# Side-chain swaps in a minibinder against a CopY family regulator

The target was a CopY family transcriptional regulator from Maricaulaceae.

Target sequence: MTTEPNPSELEVLKALWSSQRLSAREIHDRIGEAQDWSYSTTRTVIQRMVDKGLVHKDSVHGLAVFAAADRKVDLISRLVRSFTARVLEADPSALPASAFAGSRLLDEAERAELDALLKAGAGGSSDNDNEEEAGQ

Starting binder sequence: NEELSEEEAIAALREKPMKMNLEAMEKALAELELADEDSEEAEALIEEIDFLMMIYDLFFGPPDEEFEKIKKKLKKFKQ

Co-folded model of the target and the binder:
């Protein structure tokens, strides 16, 4: 379970989540200038991400294109769990998604899904039948 | 006595995780500065700081002056 991106790789993933599929040149045009990368550096990073399983390589009309391997919300969920466990040493229950509401990466539907994923990972709710009786 | 606007309450919820993240980064950086160059310990500390910086940028940004100072120092070790 070591498929977490580093900061530079996260920037590549952000671009891919925004546009679903990009060529190496398109990725470079989006992030290479901000990172002061050569095109060669961008290609090297992308290839390492393919090798790590963070990115899938495909072909469209003979041109290589790349897509993020994970859904955005799934990757973010893993990062939040890791941070919570390793740094906050918080209870097994996940923090609410509102503690991470500063992210501009997630829209409202995605934040709701993150919250649901974090609650499911916390476990511990009663059976649905029992909850009906508790509501009395 | 305890009058927080909704905005202030949200900011307070984010403040503790943000500060703990920055403190973890500072601690790991201080340990990295003392570690043997190119050791497995140094490599693990670099990876830890990278993770913490990624979390900060994703959830607690925008980068402030302290975050940028840490980022600049880390670059020297990743040569």
């Amino acid at each position: 379970m070591t498929t977490e991106p580093n900061p530079s790789e996260l920037e590549v993933l952000k671009a891919l989540w925004s546009s679903q599929r990009l060529s190496a040149r398109e990725i470079h045009d989006r992030i290479g200038e901000a990172q002061d990368w050569s095109y060669s550096t961008t290609r090297t990073v992308i290839q390492r991400m393919v090798d790590k399983g963070l990115v899938h390589k495909d072909s469209v009309h003979g041109l290589a294109v790349f897509a993020a391997a994970d859904r955005k919300v799934d990757l973010i969920s893993r990062l939040v769990r890791s941070f919570t466990a390793r740094v906050l040493e918080a209870d097994p229950s996940a923090l609410p998604a509102s503690a991470f509401a500063g992210s501009r990466l997630l829209d409202e539907a995605e934040r709701a899904e993150l919250d649901a994923l974090l609650k499911a990972g916390a476990g511990g709710s009663s059976d649905n039948d029992n909850e009906e009786e508790a509501g009395q | 006595n305890e009058e927080l606007s909704e905005e202030e309450a949200i900011a307070a919820l984010r403040e503790k995780p943000m500060k703990m993240n920055l403190e973890a980064m500072e601690k790991a950086l201080a340990e990295l500065e003392l570690a043997d160059e190119d050791s497995e310990e140094a490599e693990a500390l670099i990876e830890e700081i990278d993770f913490l910086m990624m979390i900060y940028d994703l959830f607690f940004g925008p980068p402030d002056e302290e975050f940028e100072k840490i980022k600049k120092k880390l670059k020297k070790f990743k040569q």

Nothing was measured at the bench; all structures and effects on binding were computed predictions.

## N21F+E48K+D50E+L58F

In the starting binder, Asn21 on helix 1 touched target Phe83. On helix 2, Glu48 paired with target Arg86, Asp50 met target Pro7, and Leu58 lay against target Ile76 and Leu105. With these four swaps, predicted binding went down sharply. No reliable pose emerged, although Lys48 may have been repelled by the arginine that glutamate had attracted.

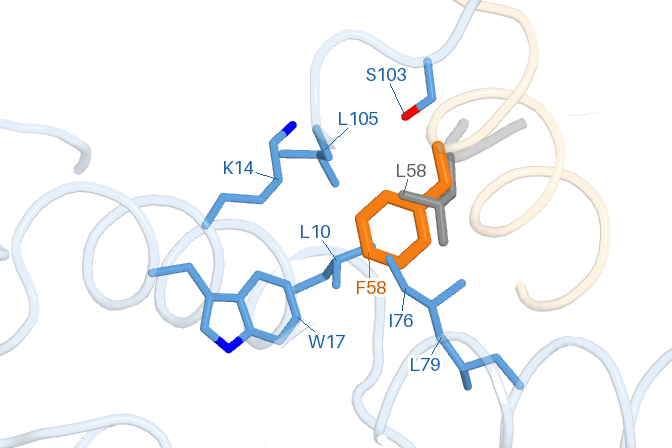
L58F near target Leu10, Ile76 and Leu105, with the old side chain gray, the new one orange and target residues blue. Here and below, any dashes link polar atoms that lie close in one sampled model; the text goes by what most predictions agree on, which may be fewer bonds.

## P17A+D50E

Binder Pro17, in helix 1, rested on target Leu88, and binder Asp50 on target Pro7. The mutant's predicted affinity increased, and it became the parent, the design on which further swaps were made. Both new residues kept those partners. Binder Ile10 reached target Ser98 and binder Arg14 hydrogen-bonded to the target's Ala99 backbone, while binder Glu48 lost its salt bridge. Removing proline, which lacks a backbone hydrogen-bond donor, may have settled helix 1, but neither swap was tested alone.

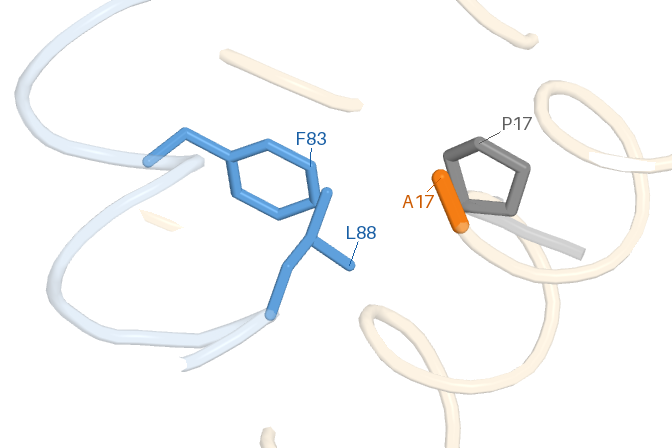
P17A beside target Phe83 and Leu88.

## L13Q+M18L+L58D+F59L

On helix 1, Leu13 touched target Leu95, Pro96 and Ala99, while Met18 had no steady partner. On helix 2, Leu58 now met target Leu10, and Phe59 target Ile76, Val80, Phe100 and Ser103. The swaps seemed to enhance modelled affinity and were carried forward.

Asp58 formed a salt bridge with target Lys14, despite the like charge of target Glu11 nearby. Leu59 fitted against target Ile76, Phe100 and Leu106, and both positions made backbone hydrogen bonds to target Ser103. Gln13 kept only target Pro96, and Leu18 remained uninvolved. The new polar links plausibly outweighed the lost packing.

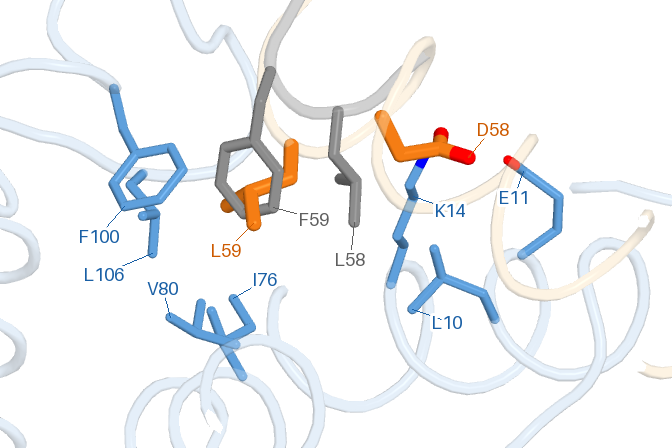
F59L and L58D among target Glu11, Lys14, Ile76 and Phe100.

## M20Q+N21A+F51A+L52I

Binder Phe51, on helix 2, spanned target Glu4, Leu79, Ser82, Phe83 and Arg86. Binder Asn21 and Leu52 also touched target Phe83, and Met20 covered target Val87 and Leu88. The predicted interaction lost much of the parent's strength. Ala51 and Ala21 scarcely reached the target, whereas Gln20 bonded to the target's Leu88 backbone and Ile52 met target Phe83 and Val87. Stripping side chains from around target Phe83 was the likely cost.

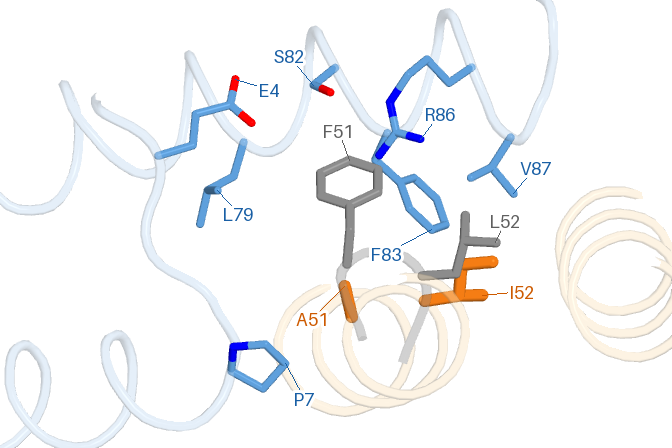
F51A and L52I facing target Leu79, Phe83 and Val87.

## N21T+F51Y+M54V+I55M

Binder Asn21, Phe51 and Ile55 surrounded target Phe83, while Met54 stretched across target Pro5, Asn6, Pro7, Leu10 and Leu79. Per the model, binding moved downward from the parent. Thr21 and Met55 kept their contacts and Tyr51 added hydrogen bonds to the target backbone, but Val54 reached only target Pro7 and Leu10. Short, branched valine may have been a poor substitute for flexible methionine.

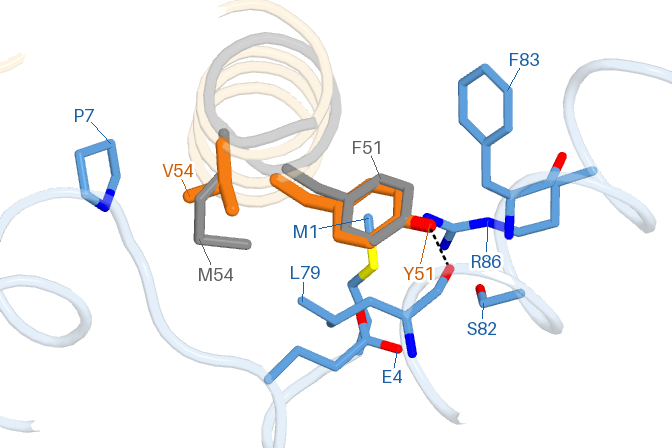
F51Y and M54V with target Pro7, Leu79 and Phe83.

## A24I+D58Q

Binder Ala24, on helix 1, touched target Val87, and Asp58 paired with target Lys14. When both were swapped, computed binding went down. Ile24 found no additional partner. Gln58 gained contacts with target Arg104 and Leu105 but held the lysine by a hydrogen bond alone, and binder Leu59 lost its bond to target Ser103. A neutral amide perhaps could not replace the charge pair.

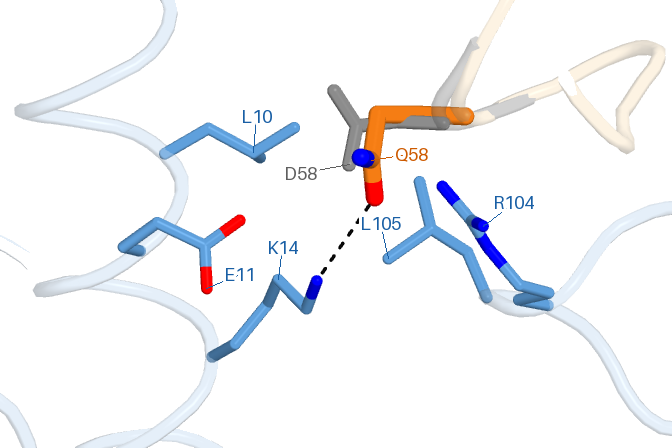
D58Q near target Lys14, Arg104 and Leu105.

## L22I+F51A

Binder Leu22 made no lasting target contact, whereas Phe51 covered the patch around target Phe83. This mutant's predicted affinity decreased. Ile22 stayed out of the interface and Ala51 only grazed target Glu4. The missing ring was the probable cause, though an effect of Ile22 on helix 1 could not be excluded.

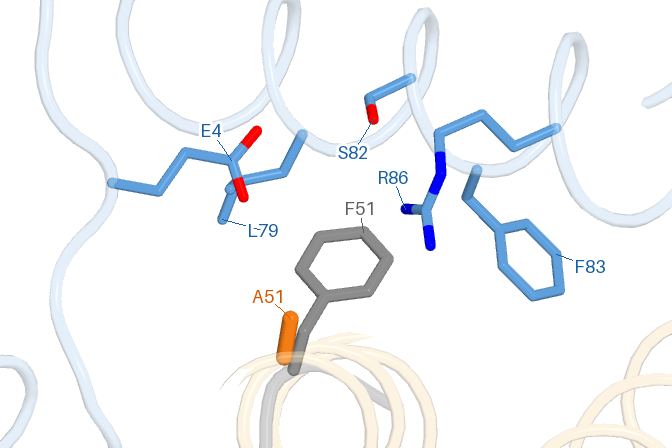
F51A opposite target Glu4, Phe83 and Arg86.

## I10V+M20K+N21A+F51A

In the parent, Ile10 touched target Ser98, Met20 target Val87 and Leu88, and both Asn21 and Phe51 target Phe83. The swaps appeared to diminish modelled affinity. Val10 shifted to target Ala99 and Ala21 kept its partner, but Lys20 retained only target Leu88 and Ala51 had no steady contact. Reduced hydrophobic cover again offered an explanation.

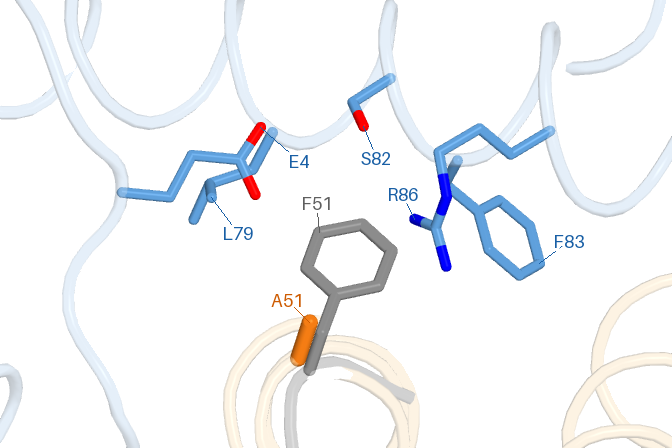
F51A with target Leu79, Ser82 and Phe83.

## E50D+F51W+D58Q+L59F

Along helix 2, Glu50 met target Pro7, Phe51 the target's Phe83 patch, Asp58 target Lys14, and Leu59 target Ile76 and Phe100. The computed interaction lost strength against the parent. Trp51 hydrogen-bonded to target Glu4 but left target Leu79, Asp50 hardly reached its proline partner, and Gln58 kept only target Leu10. Phe59 recovered its original contacts, apparently too little to offset losses that included the salt bridge.

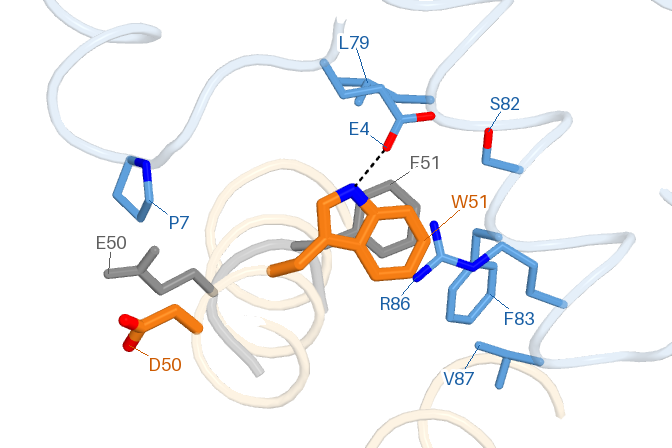
F51W and E50D beside target Glu4, Pro7 and Phe83.

## A17N+I55D

Binder Ala17 nestled among target Phe83, Leu88 and Leu95, and Ile55 lay on target Leu79 and Phe83. Modelled binding moved steeply downward relative to the parent. The mutant could not be placed with confidence. Burying polar groups, especially a carboxylate, against such oily residues would probably cost hydration without repayment.

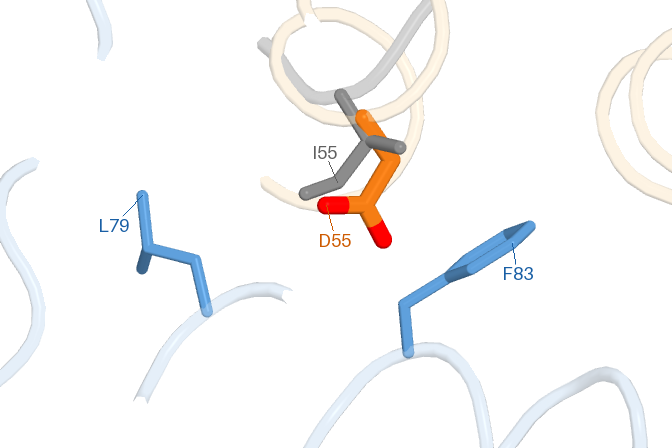
I55D overlaid on the parent's pose, near target Leu79 and Phe83.

## A17V+M20V+F51L+F60W

Binder Ala17 and Met20 shared target Leu88, Phe51 covered target Phe83, and Phe60, on helix 2, met target Phe100. With these swaps, predicted binding fell substantially. Both valines had fewer partners, and Leu51 kept just target Glu4 and Leu79, although Trp60 added a bond to the target's Ala99 backbone. Shape seemed to matter as well as hydrophobicity.

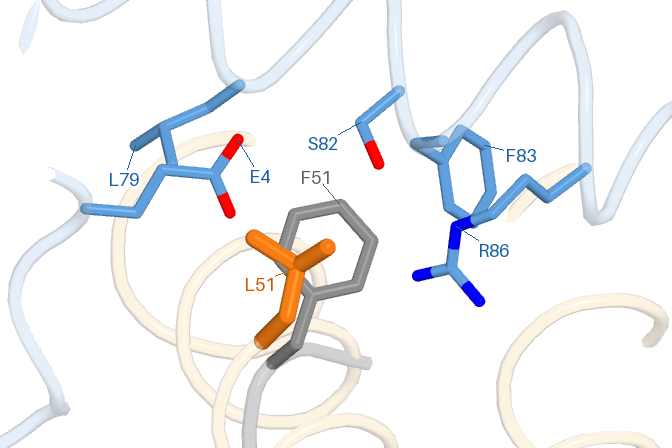
F51L near target Glu4, Leu79 and Phe83.

## E48Q+E50F+L52V+D58V

Binder Glu48 brushed target Arg86, while Glu50, Leu52 and Asp58 engaged target Pro7, Phe83 and Lys14, respectively. The mutant's expected affinity decreased greatly. Phe50 stayed on the proline, but Gln48 had no steady partner and Val52 only skimmed target Val87. Val58 could form no salt bridge, and binder Asp57 took over the lysine. That substitute perhaps failed to compensate, particularly with thinner packing on target Phe83.

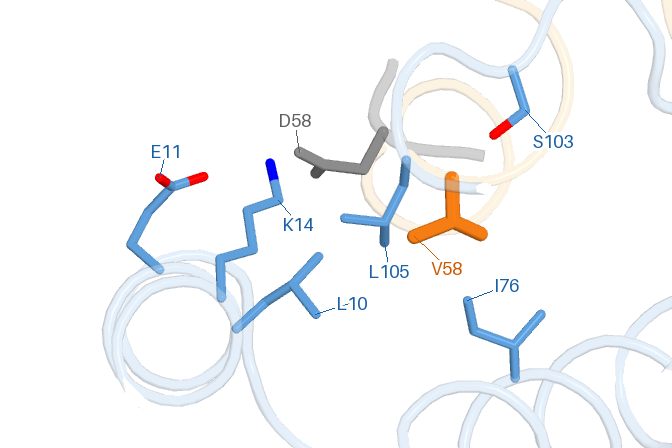
D58V among target Leu10, Lys14 and Leu105.

## R14L+N21S+F51V+L59V

Binder Arg14 lightly touched target Ala99, Asn21 and Phe51 flanked target Phe83, and Leu59 met target Ile76, Phe100 and Leu106. The combination seemed to diminish predicted affinity severely. No dependable pose was available to explain this, but shortening side chains at both hydrophobic patches may have left too little to anchor the binder.

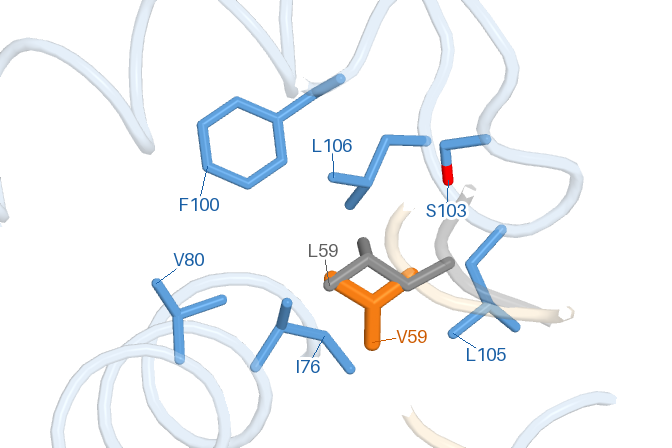
L59V with target Ile76, Phe100 and Leu106.

## I10W+R14K+A17E+E48K

Binder Ile10 and Arg14 lay by target Ser98 and Ala99, Ala17 against target Phe83, Leu88 and Leu95, and Glu48 near target Arg86. The modelled interaction was far weaker than the parent's, and its geometry was uncertain. A charge in the nonpolar site of Ala17 was one plausible cause, and lysine near the target's arginine another.

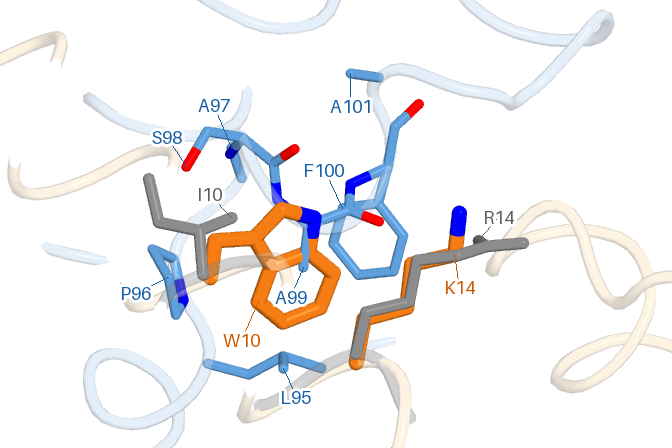
I10W and R14K superimposed on the parent's pose, beside target Pro96, Ser98 and Ala99.

## Q13K+E50V+F51A+F60Y

Binder Gln13 and Glu50 touched target Pro96 and Pro7, respectively, while Phe51 and Phe60 met target Phe83 and Phe100. According to the model, binding moved far downward. New contacts could not be assigned reliably, but the result agreed with every earlier mutant carrying Ala51.

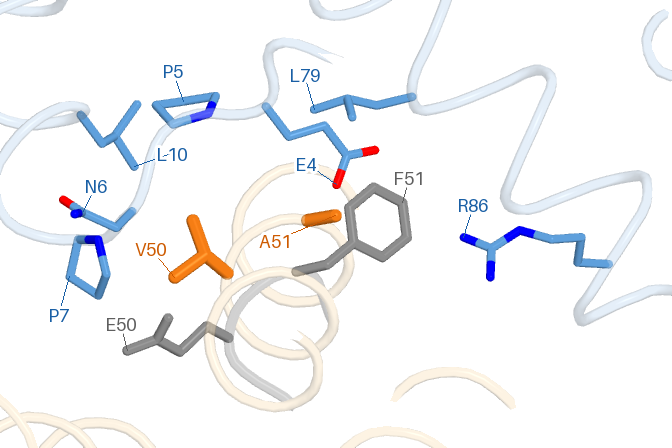
F51A and E50V near target Glu4, Pro7 and Leu79.

## R14E+E48L+E50Q+F60L

Binder Arg14 and Glu48 made glancing contacts with target Ala99 and Arg86, and Glu50 and Phe60 rested on target Pro7 and Phe100. Once they were swapped, predicted binding went down markedly. All four positions kept their partners, and Glu14 bonded to the target's Gly102 backbone. Binder Ala17 lost target Phe83 and binder Leu59 its bond to target Ser103, but the contacts did not readily explain so large a decline.

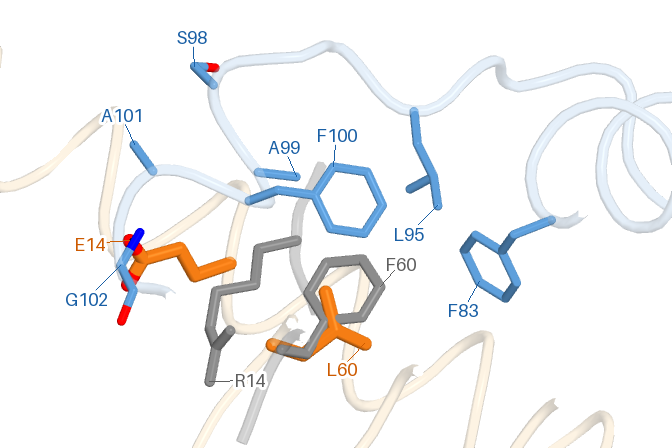
F60L and R14E around target Ala99, Phe100 and Gly102.

## A17V+A24R+E50D+F60I

Binder Ala17 and Ala24 touched target Leu88 and Val87, while Glu50 and Phe60 met target Pro7 and Phe100. The mutant's computed affinity decreased sharply. Arg24 and Asp50 held their partners, but Val17 lost target Leu88, and Ile60 exchanged its packing for a backbone bond to target Ser103. Crowding at binder position 17 and loss of the aromatic pairing may both have contributed.

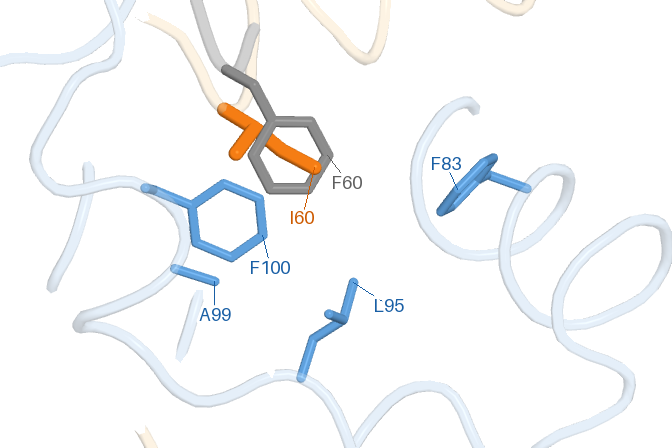
F60I beside target Phe83 and Phe100.

## I10Y+A17M+F51Y+F60M

Binder Ile10 met target Ser98, Ala17 and Phe51 shared target Phe83, and Phe60 touched target Phe100. These swaps appeared to diminish predicted affinity greatly. Both tyrosines preserved the old contacts, with Tyr51 again bonding to the target backbone. Met17 traded target Phe83 for Ala99, and Met60 traded target Phe100 for Phe83, suggesting that the hydrophobic centre had repacked less favorably.

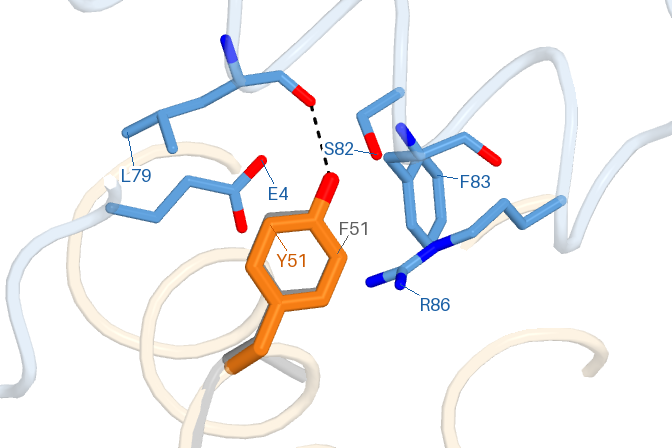
F51Y against target Leu79, Phe83 and Arg86.

## I10V+Y56W+G61N+K73R

Binder Ile10 touched target Ser98, whereas Tyr56 on helix 2, Gly61 in the following loop and Lys73 on helix 3 had no steady target partners. The predicted interaction gained strength over the parent, and the swaps were kept.

Val10 contacted target Pro96, Ser98 and Ala99, and Asn61 hydrogen-bonded to the target's Gly102 backbone. Trp56 and Arg73 stayed outside the interface. Binder Ala24 lost target Val87, and binder Leu59 its bond to target Ser103. A closer fit of valine and the new loop bond may have outweighed these losses, but no swap was isolated, and Val10 had also appeared in a mutant predicted to bind less well.

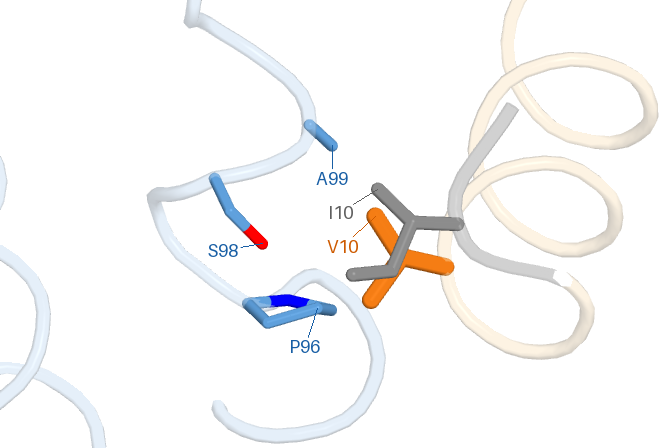
I10V with target Pro96, Ser98 and Ala99.

## What the predictions favored

The best design combined P17A+D50E, L13Q+M18L+L58D+F59L and I10V+Y56W+G61N+K73R. Its interface was confidently modelled, and its predicted binding was far better than that of the starting binder.

Best sequence: NEELSEEEAVAAQREKALKMNLEAMEKALAELELADEDSEEAEALIEEIEFLMMIWDDLFNPPDEEFEKIKKRLKKFKQ

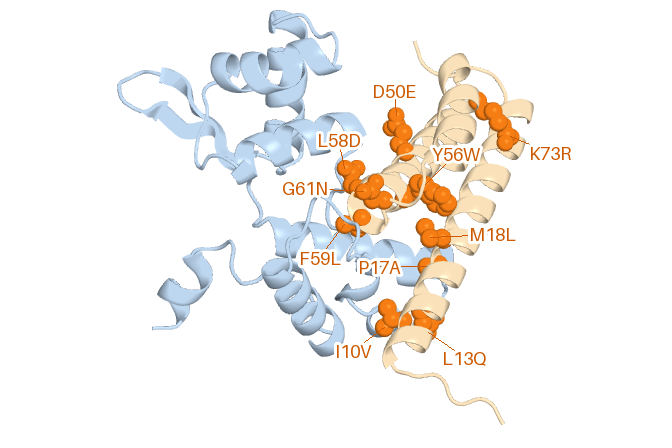
The whole final complex, with the target pale blue, the binder pale orange and side chains that differ from the start as orange spheres.

Because swaps always came in groups, preferences at single positions remained inferences. The predictions favored a close, largely hydrophobic fit around target Phe83, built from the binder's aromatic Phe51, aliphatic Leu52 and Ile55, small Ala17 and neighboring Asn21. Long, flexible binder Met20 and Met54 extended this surface toward target Leu88 and Pro7, and binder Leu59 and Phe60 covered target Phe100. Around that core, the favored binder offered Asp58 to target Lys14, Glu50 to target Pro7, Asn61 to the target's Gly102 backbone and compact Val10 to target Pro96, Ser98 and Ala99.

The predictions disfavored combinations that replaced binder Phe51 or Phe60, even with other aromatics, enlarged Ala17, shortened Met20 or Met54, put a charge at position 55 or lysine at 48, or neutralized Asp58. Extra hydrogen bonds did not rescue mutants that disturbed the packing around target Phe83.